# Fitting a nanobody to a Spo0A C-terminal domain

The target, a Spo0A C-terminal domain-containing protein from a Clostridiales bacterium, posed a problem of mixed chemistry. Its helices placed oily side chains beside charged ones, while an adjoining loop offered both leucines and polar backbone groups. A binder covering such a surface displaces water, so it has to bury the oily parts without leaving the polar ones short of partners.

Target sequence: MNEKELFHMRKIIKLTLIKIGIRCDLIGFVYLCYAVELVILDPELSFHLCKELYVKIGEKFNVAKTSSIERSIRHAIDIAQVEKNFLILNEMFGSLLYSINDKPTSGELIRLVAEYYRLGLYKEQLKIN

Starting nanobody sequence: QVQLQESGGGLVQPGGSLRLSCAASGFTSSIYDMRWYRQAPGEEREFVAFILIAIGRTNYADSVKGRFTISRDNGKNTLYLQMNSLKPEDTAVYFCVAKEAGRPESWGQGTQVTVSS

Here is the predicted structure of the unmutated complex.
């Protein structure tokens, strides 16, 4: 993947997480952006969060404990639930996935954002080719 | 384009069970959501159940909740609907639907389920 394609992918990931309600001033936002990027490039990582995905995130950001990464991502999700809800995910995928009091797991959120990008679903809502 | 073929319909007595299958073929990589709909004679199509491929989340119409189970074969592009405790009100043509990114959704031709004594 060339630099131009990487830049575009990273931009869409960030915009998608912001659309969902993840605060961009939280360290969990940074971890989520990189987690989604890794899963787009290697989908198998989404099934091995603690063993593989979070290890790679820890290497990137010099975080020794993968539990810190999970906790930061969970914190970002919890804040998004309190400040907003995850009903926007229902609109994004055209399916009744979450109720007003429901929230995704860390793995669910990462996989949903990666799938949203992979399928080009952002193009229909943003009218971008 | 995705092509869908339903099977497993038939005649069953009230309280009985059936398992519907839907085989998907063609360019299946764009599918992100699979569903069952049904249509009784003279009525509009009614949502029954869906599964979101990426995370495996499901949902059901209230009328079938607890009796029907949607599932998918991980090794094949096959969708299932396990129907238990069938009632005469479940009599309908059942359609498999695949939602595709950037394309109109794909519909199967349907399979008849008849629940009658």
């Amino acid at each position: 993947m060339n630099e131009k394609e990487l830049f575009h992918m990273r931009k869409i990931i960030k915009l998608t997480l912001i659309k969902i309600g993840i605060r961009c001033d939280l360290i969990g936002f940074v971890y989520l952006c990189y987690a989604v990027e890794l899963v787009i490039l290697d989908p198998e990582l989404s099934f091995h969060l603690c063993k593989e995905l979070y290890v790679k995130i820890g290497e990137k950001f010099n975080v020794a404990k993968t539990s810190s990464i999970e906790r930061s991502i969970r914190h970002a999700i919890d804040i998004a639930q309190v400040e907003k809800n995850f009903l926007i995910l229902n609109e994004m995928f055209g399916s009744l996935l979450y109720s007003i009091n429901d929230k995704p797991t860390s793995g669910e959120l990462i996989r949903l954002v990666a799938e949203y990008y992979r399928l080009g679903l952002y193009k229909e809502q943003l009218k971008i080719n | 384009q995705v092509q869908l073929q339903e099977s497993g319909g038939g005649l069953v007595q009230p309280g009985g069970s059936l398992r519907l299958s839907c085989a998907a073929s063609g360019f299946t990589s764009s599918i992100y959501d699979m569903r069952w709909y049904r249509q009784a004679p003279g009525e509009e199509r009614e949502f029954v159940a869906f599964i979101l491929i990426a995370i495996g989340r499901t949902n059901y119409a209230d009328s079938v909740k607890g009796r029907f189970t949607i599932s998918r074969d991980n090794g094949k592009n096959t969708l299932y609907l396990q129907m238990n405790s069938l009632k005469p009100e479940d009599t309908a043509v059942y359609f498999c639907v695949a939602k595709e990114a950037g394309r109109p959704e794909s519909w199967g031709q349907g399979t008849q389920v008849t629940v009658s004594s």

All structures and shifts in binding described here came from prediction, not measurement. Residues are numbered sequentially along each chain, rather than by an antibody scheme. Each mutant was built on and compared with the template, meaning the best design so far.

## A54S+R57L

Both changes fell in the nanobody's second binding loop, CDR2. A54 rested against target E115. R57 hydrogen-bonded to the target's L97 backbone, lay against Y98 and formed salt bridges with D102 and E108.

Modelled against the target, A54S+R57L showed a large loss in affinity. No reliable binding pose emerged, and the template was kept. Leucine cannot replace arginine's polar bonds, a likely cause, although the serine may have contributed.

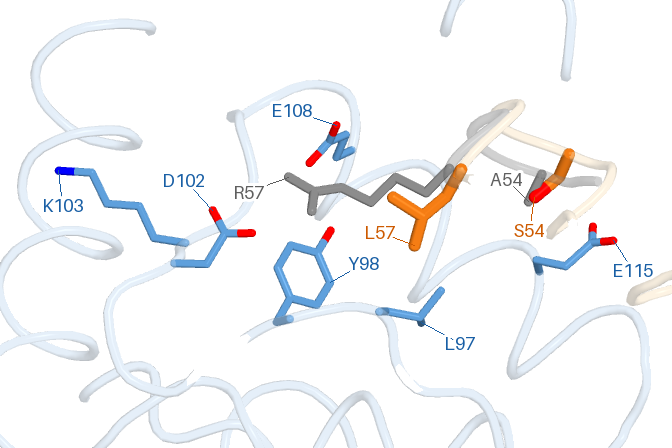
R57L and A54S overlaid on the template's pose near target Y98, D102, E108 and E115, with old side chains gray, new ones orange and target residues blue. Throughout, dashed lines are the polar contacts of just the one model drawn; a bond that most other predictions lack is treated as absent in the text.

## R57E+K99R

This mutant put glutamate in place of R57, the partner of target D102 and E108. It also changed K99 in CDR3, which hydrogen-bonded to the target's G94 backbone.

With R57E+K99R applied, predicted binding went down sharply. The complex could not be modelled with confidence. K99R preserved a charge, whereas R57E reversed one beside two target acids, so repulsion seemed the likelier explanation.

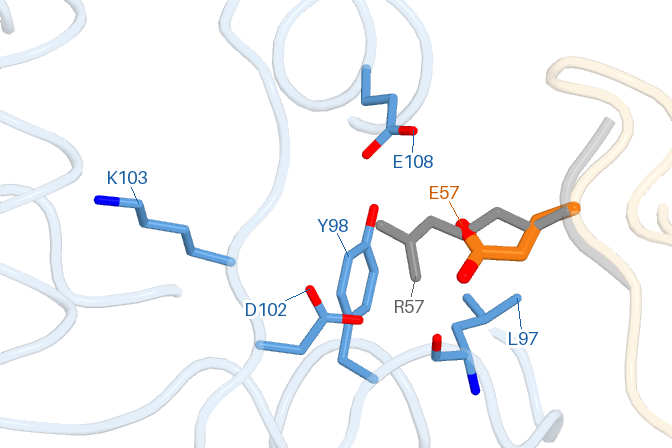
R57E overlaid on the template's pose near target L97, Y98, D102 and E108.

## D33L+R57L

Leucines replaced D33 in CDR1, which hydrogen-bonded to target S95, and R57, which bridged target D102 and E108.

After D33L+R57L, the nanobody was predicted to hold on far more loosely than the template. Its placement was uncertain. Three poor mutants now shared the removal of R57, suggesting that this arginine mattered, though none changed it alone.

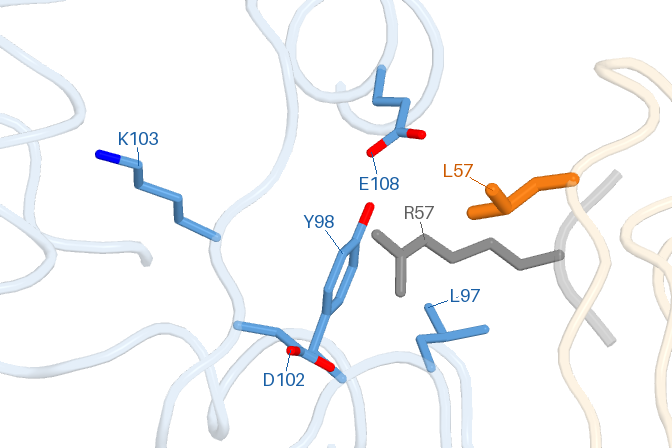
R57L beside target L97, Y98, D102 and E108.

## I55V+G102N

I55 in CDR2 sat against target E108 and L112. G102 in CDR3 used its backbone to hydrogen-bond to target E124.

For I55V+G102N, the computed result was a large drop in affinity, with no dependable structure to inspect. Valine, one carbon smaller, may have loosened the packing, or asparagine may have disfavored a backbone shape open to glycine.

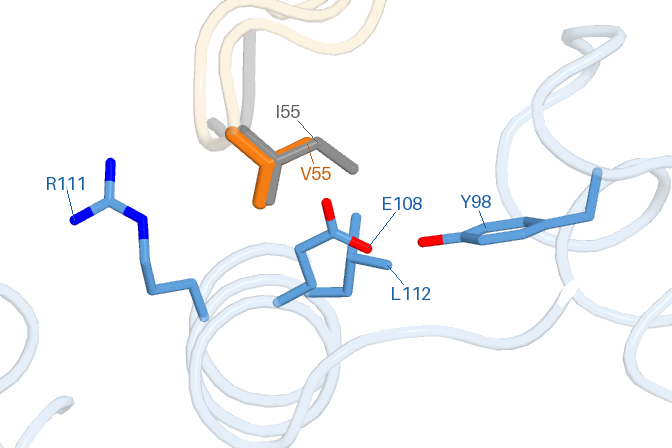
I55V among target Y98, E108, R111 and L112.

## R35Y+L52F

R35 in CDR1 hydrogen-bonded to target S95 and the G94 backbone. L52 in CDR2 touched target F93 and L97.

Once R35Y+L52F was applied, predicted binding went up, and this mutant became the template. Y35 kept the bond to G94 but not to S95, while F52 retained both hydrophobic contacts and added target L112. Binder Y32 gained a hydrogen bond to the target's F93 backbone and lost contact with L121. The phenyl ring plausibly filled the oily patch better, but either change could have driven the gain.

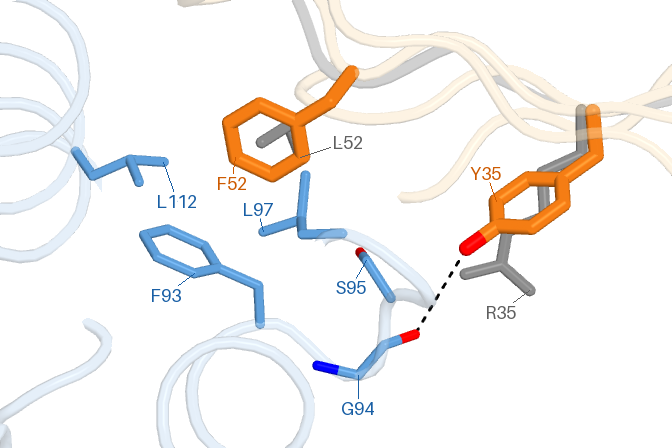
L52F and R35Y with target F93, G94, S95, L97 and L112.

## F50Y+I55E

In the new template's CDR2, F50 lay against target L96 and L97, and I55 against target E108 and L112.

After F50Y+I55E, the modelled grip was much weaker than the template's. No convincing pose was found. Glutamate probably suited neither an acidic neighbor nor an oily one, and tyrosine's hydroxyl may have been costly to bury against leucines.

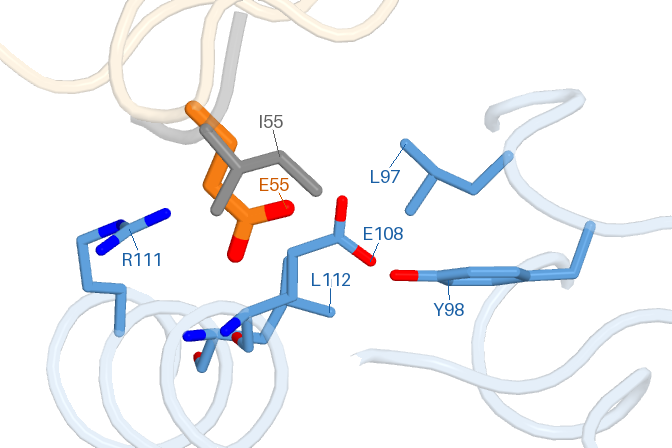
I55E overlaid on the template's pose near target E108, R111 and L112.

## Y35W+A54V

Binder Y35 hydrogen-bonded to the target's G94 backbone, and binder A54 touched target E115. Both were enlarged.

Assessed against the target, Y35W+A54V gave a steep loss in predicted affinity. Its contacts could not be assigned reliably. Tryptophan lacks tyrosine's hydroxyl and may have crowded the target loop, while valine branches close to the backbone, where room may have been limited.

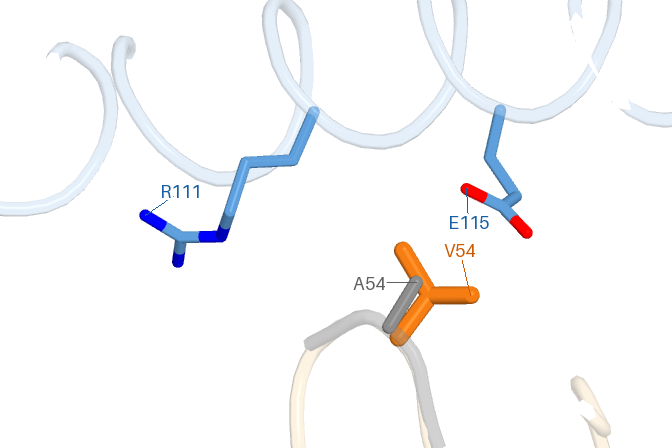
A54V beside target R111 and E115.

## D33S+A101L

Binder D33 shared a hydrogen bond with target S95, while A101 in CDR3 rested on target L119.

With D33S+A101L in place, binding was predicted to fall a long way. No trustworthy complex emerged. Serine might have been too short to reach S95, or leucine too bulky for alanine's place.

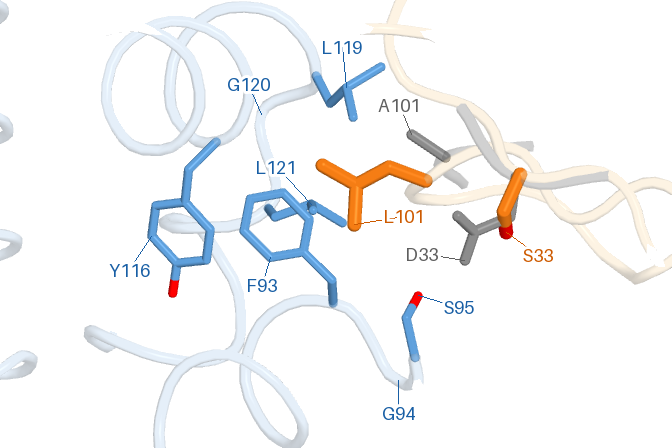
A101L and D33S overlaid on the template's pose near target S95, L119 and L121.

## Y32M+N59R

Y32 in CDR1 touched target F93 and L119 and hydrogen-bonded to the F93 backbone. N59 in CDR2 bonded to the target's L96 backbone.

After Y32M+N59R, the nanobody was expected to hold on about as tightly as the template, so neither change was kept. M32 touched only L119, whereas R59 preserved the backbone bond and also leaned on L96. Binder F52 gained contact with target S95, but binder Y35 lost its G94 bond and F50 its L96 contact. Gains and losses may have cancelled.

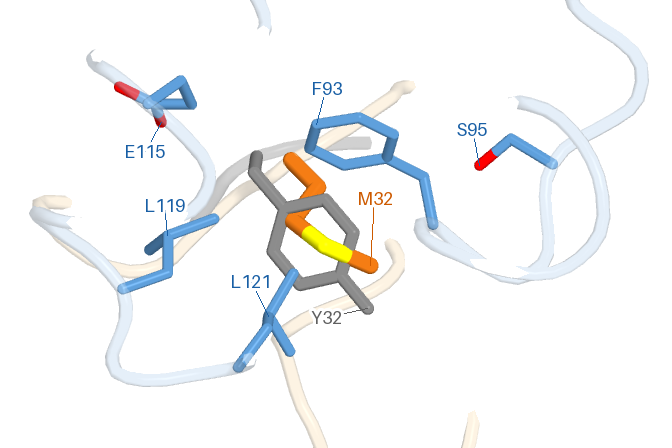
Y32M with target F93, L119 and L121.

## S29D+A54R

S29 in CDR1 hydrogen-bonded through its backbone to target R118. Binder A54 sat against target E115.

S29D+A54R, modelled against the target, gained affinity and became the template. D29 kept the backbone bond and added a salt bridge to R118. R54 formed a salt bridge with E115 and lay along both E115 and R118, despite the latter's like charge. Binder Y35, F52 and K99 gained packing against target L96, E115 and G94, respectively, while binder I55 drew away from E108. Pairing both target charges probably outweighed the repulsion, though the two changes were not tested separately.

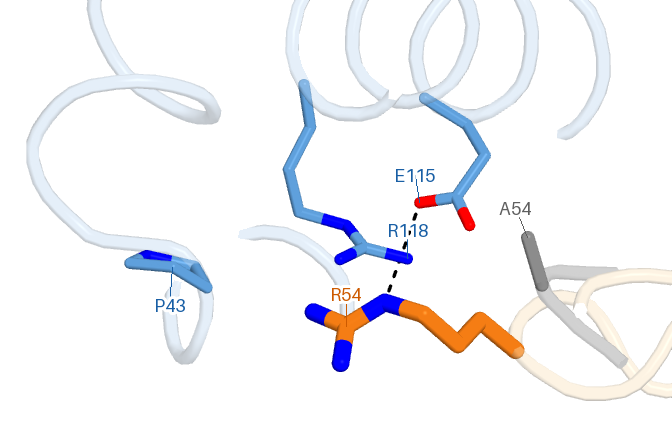
A54R beside target P43, E115 and R118.

## Y32S+A101F

Binder Y32 and A101 both touched target L119, and Y32 also engaged target F93 through packing and a hydrogen bond.

When Y32S+A101F was applied, predicted binding went down. S32 made no lasting contact, and F101 lay on target L121 instead of L119. Binder D29 and Y35 lost their hydrogen bonds to R118 and G94, and F52 left E115. New contacts from binder N59 to target L97 and S99 apparently could not compensate.

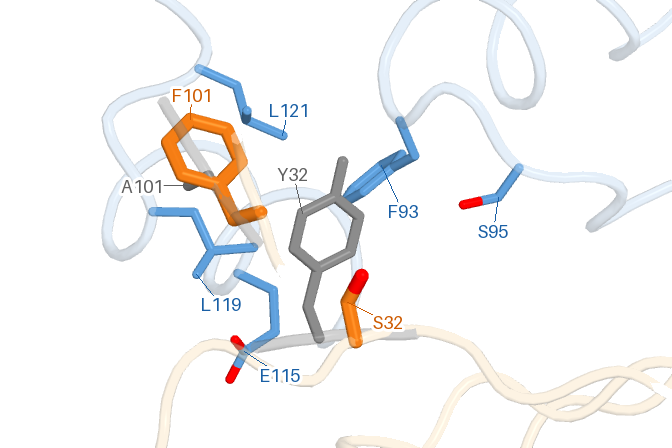
Y32S and A101F with target F93, L119 and L121.

## Y32E+R54K

Glutamate replaced the binder's Y32 ring beside target F93 and L119. Lysine replaced R54, which paired with target E115 and lay along R118.

After Y32E+R54K, the predicted hold was far looser than the template's, and the binding pose was unresolved. Lysine kept the positive charge, so suspicion fell mainly on placing an acid against oily residues, although arginine's reach and shape may also have mattered.

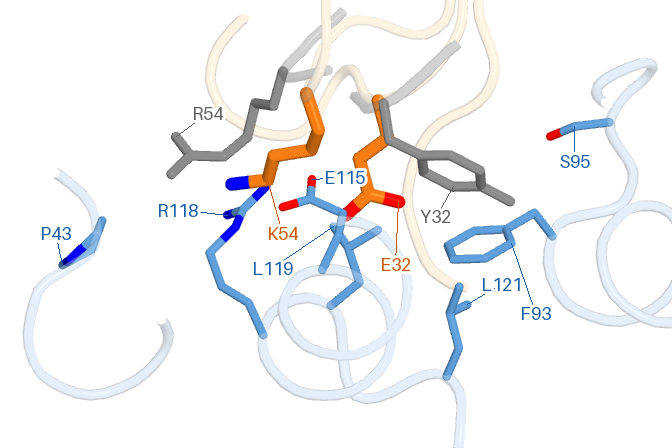
Y32E and R54K overlaid on the template's pose near target F93, E115, R118 and L119.

## D29P+F50L

Binder D29 held target R118 through a salt bridge and a backbone hydrogen bond. Binder F50 covered target S95, L96 and L97.

Against the target, D29P+F50L showed a loss in computed affinity. P29 kept only the backbone bond, and L50 reached only L96. Binder Y35 traded its L96 contact for a hydrogen bond to S95. The missing charge, the reduced coverage of the loop, or both could explain the decline.

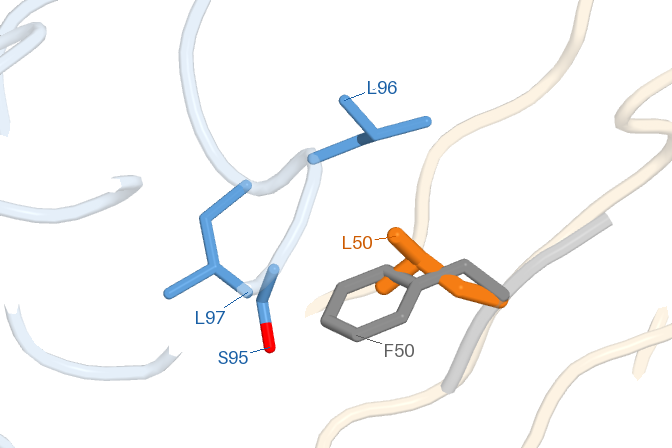
F50L beside target S95, L96 and L97.

## D29T+Y35I

This mutant changed D29, the partner of target R118, along with Y35, which bonded to the target's G94 backbone and touched L96.

With D29T+Y35I applied, predicted binding dropped steeply. T29 retained the backbone bond without the salt bridge, and I35 had no stable contact. Binder F47, F50 and K99 lost packing against target L96, S95 and G94, respectively, although I55 regained E108. The previous mutant had lost the same salt bridge at less cost, hinting that the weakened hold on the loop mattered here.

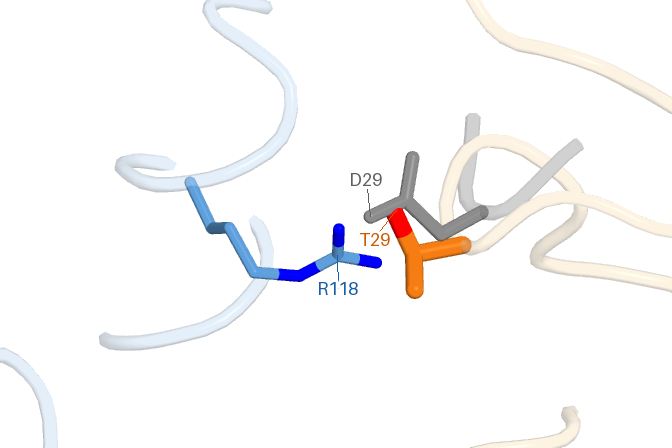
D29T beside target R118.

## Y32W+F52V

Binder Y32 engaged target F93 and L119, while binder F52 spanned target F93, L97, L112 and E115.

After Y32W+F52V, the nanobody was predicted to grip much more weakly than the template. It could not be placed with confidence. Valine probably underfilled the patch that leucine and phenylalanine had occupied, and tryptophan may have been too large for position 32.

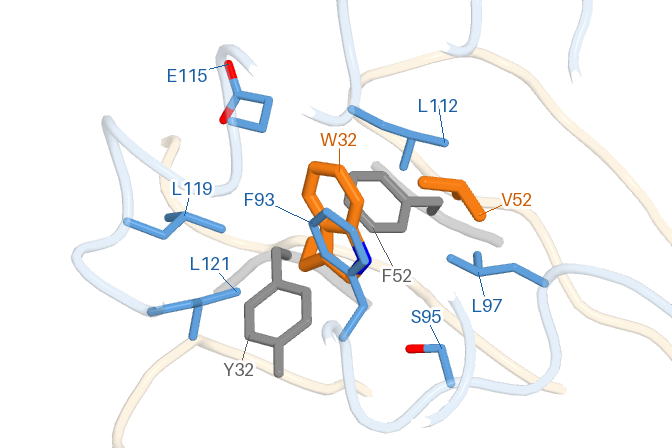
Y32W and F52V with target F93, L97, L112, E115 and L119.

## The final design

The best design was S29D+R35Y+L52F+A54R. It was predicted to bind far better than the starting nanobody, with moderate confidence in the modelled interface.

Final sequence: QVQLQESGGGLVQPGGSLRLSCAASGFTDSIYDMYWYRQAPGEEREFVAFIFIRIGRTNYADSVKGRFTISRDNGKNTLYLQMNSLKPEDTAVYFCVAKEAGRPESWGQGTQVTVSS

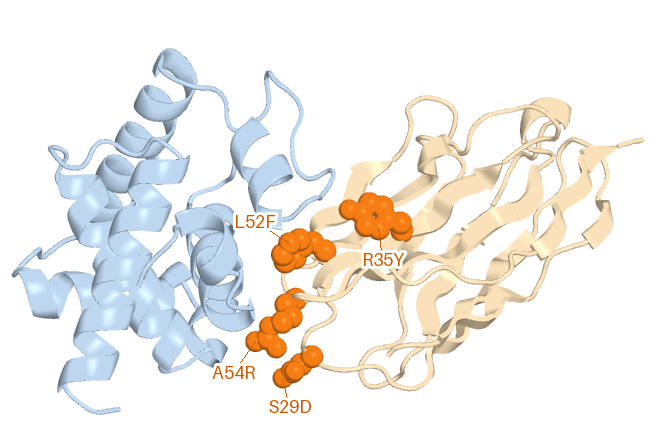
The whole final complex, with the target pale blue, the binder pale orange and side chains that differ from the start as orange spheres.

## What this target wants from a binder

The predictions favored aromatic side chains over the target's loop and the neighboring oily patch. Binder F52 covered target F93, L97 and L112, flanked by Y32 and the aliphatic I55, while binder Y35, F50 and the framework residue F47 gathered around target L96. Hydrogen bonds secured the same loop, from binder D33 to S95, Y35 and K99 to G94, and N59 to L96.

Around this core, the predictions favored complementary charges: an acid at binder position 29 for target R118, arginine at 54 for E115, and arginine at 57 for D102 and E108.

They disfavored mutants that removed R57 or D33, put acids at 32 or 55, shrank the rings at 35, 50 or 52 to aliphatic side chains, or enlarged A101. Methionine at 32 with arginine at 59 was tolerated. Because every change came with a partner, each of these single-position preferences remains an inference.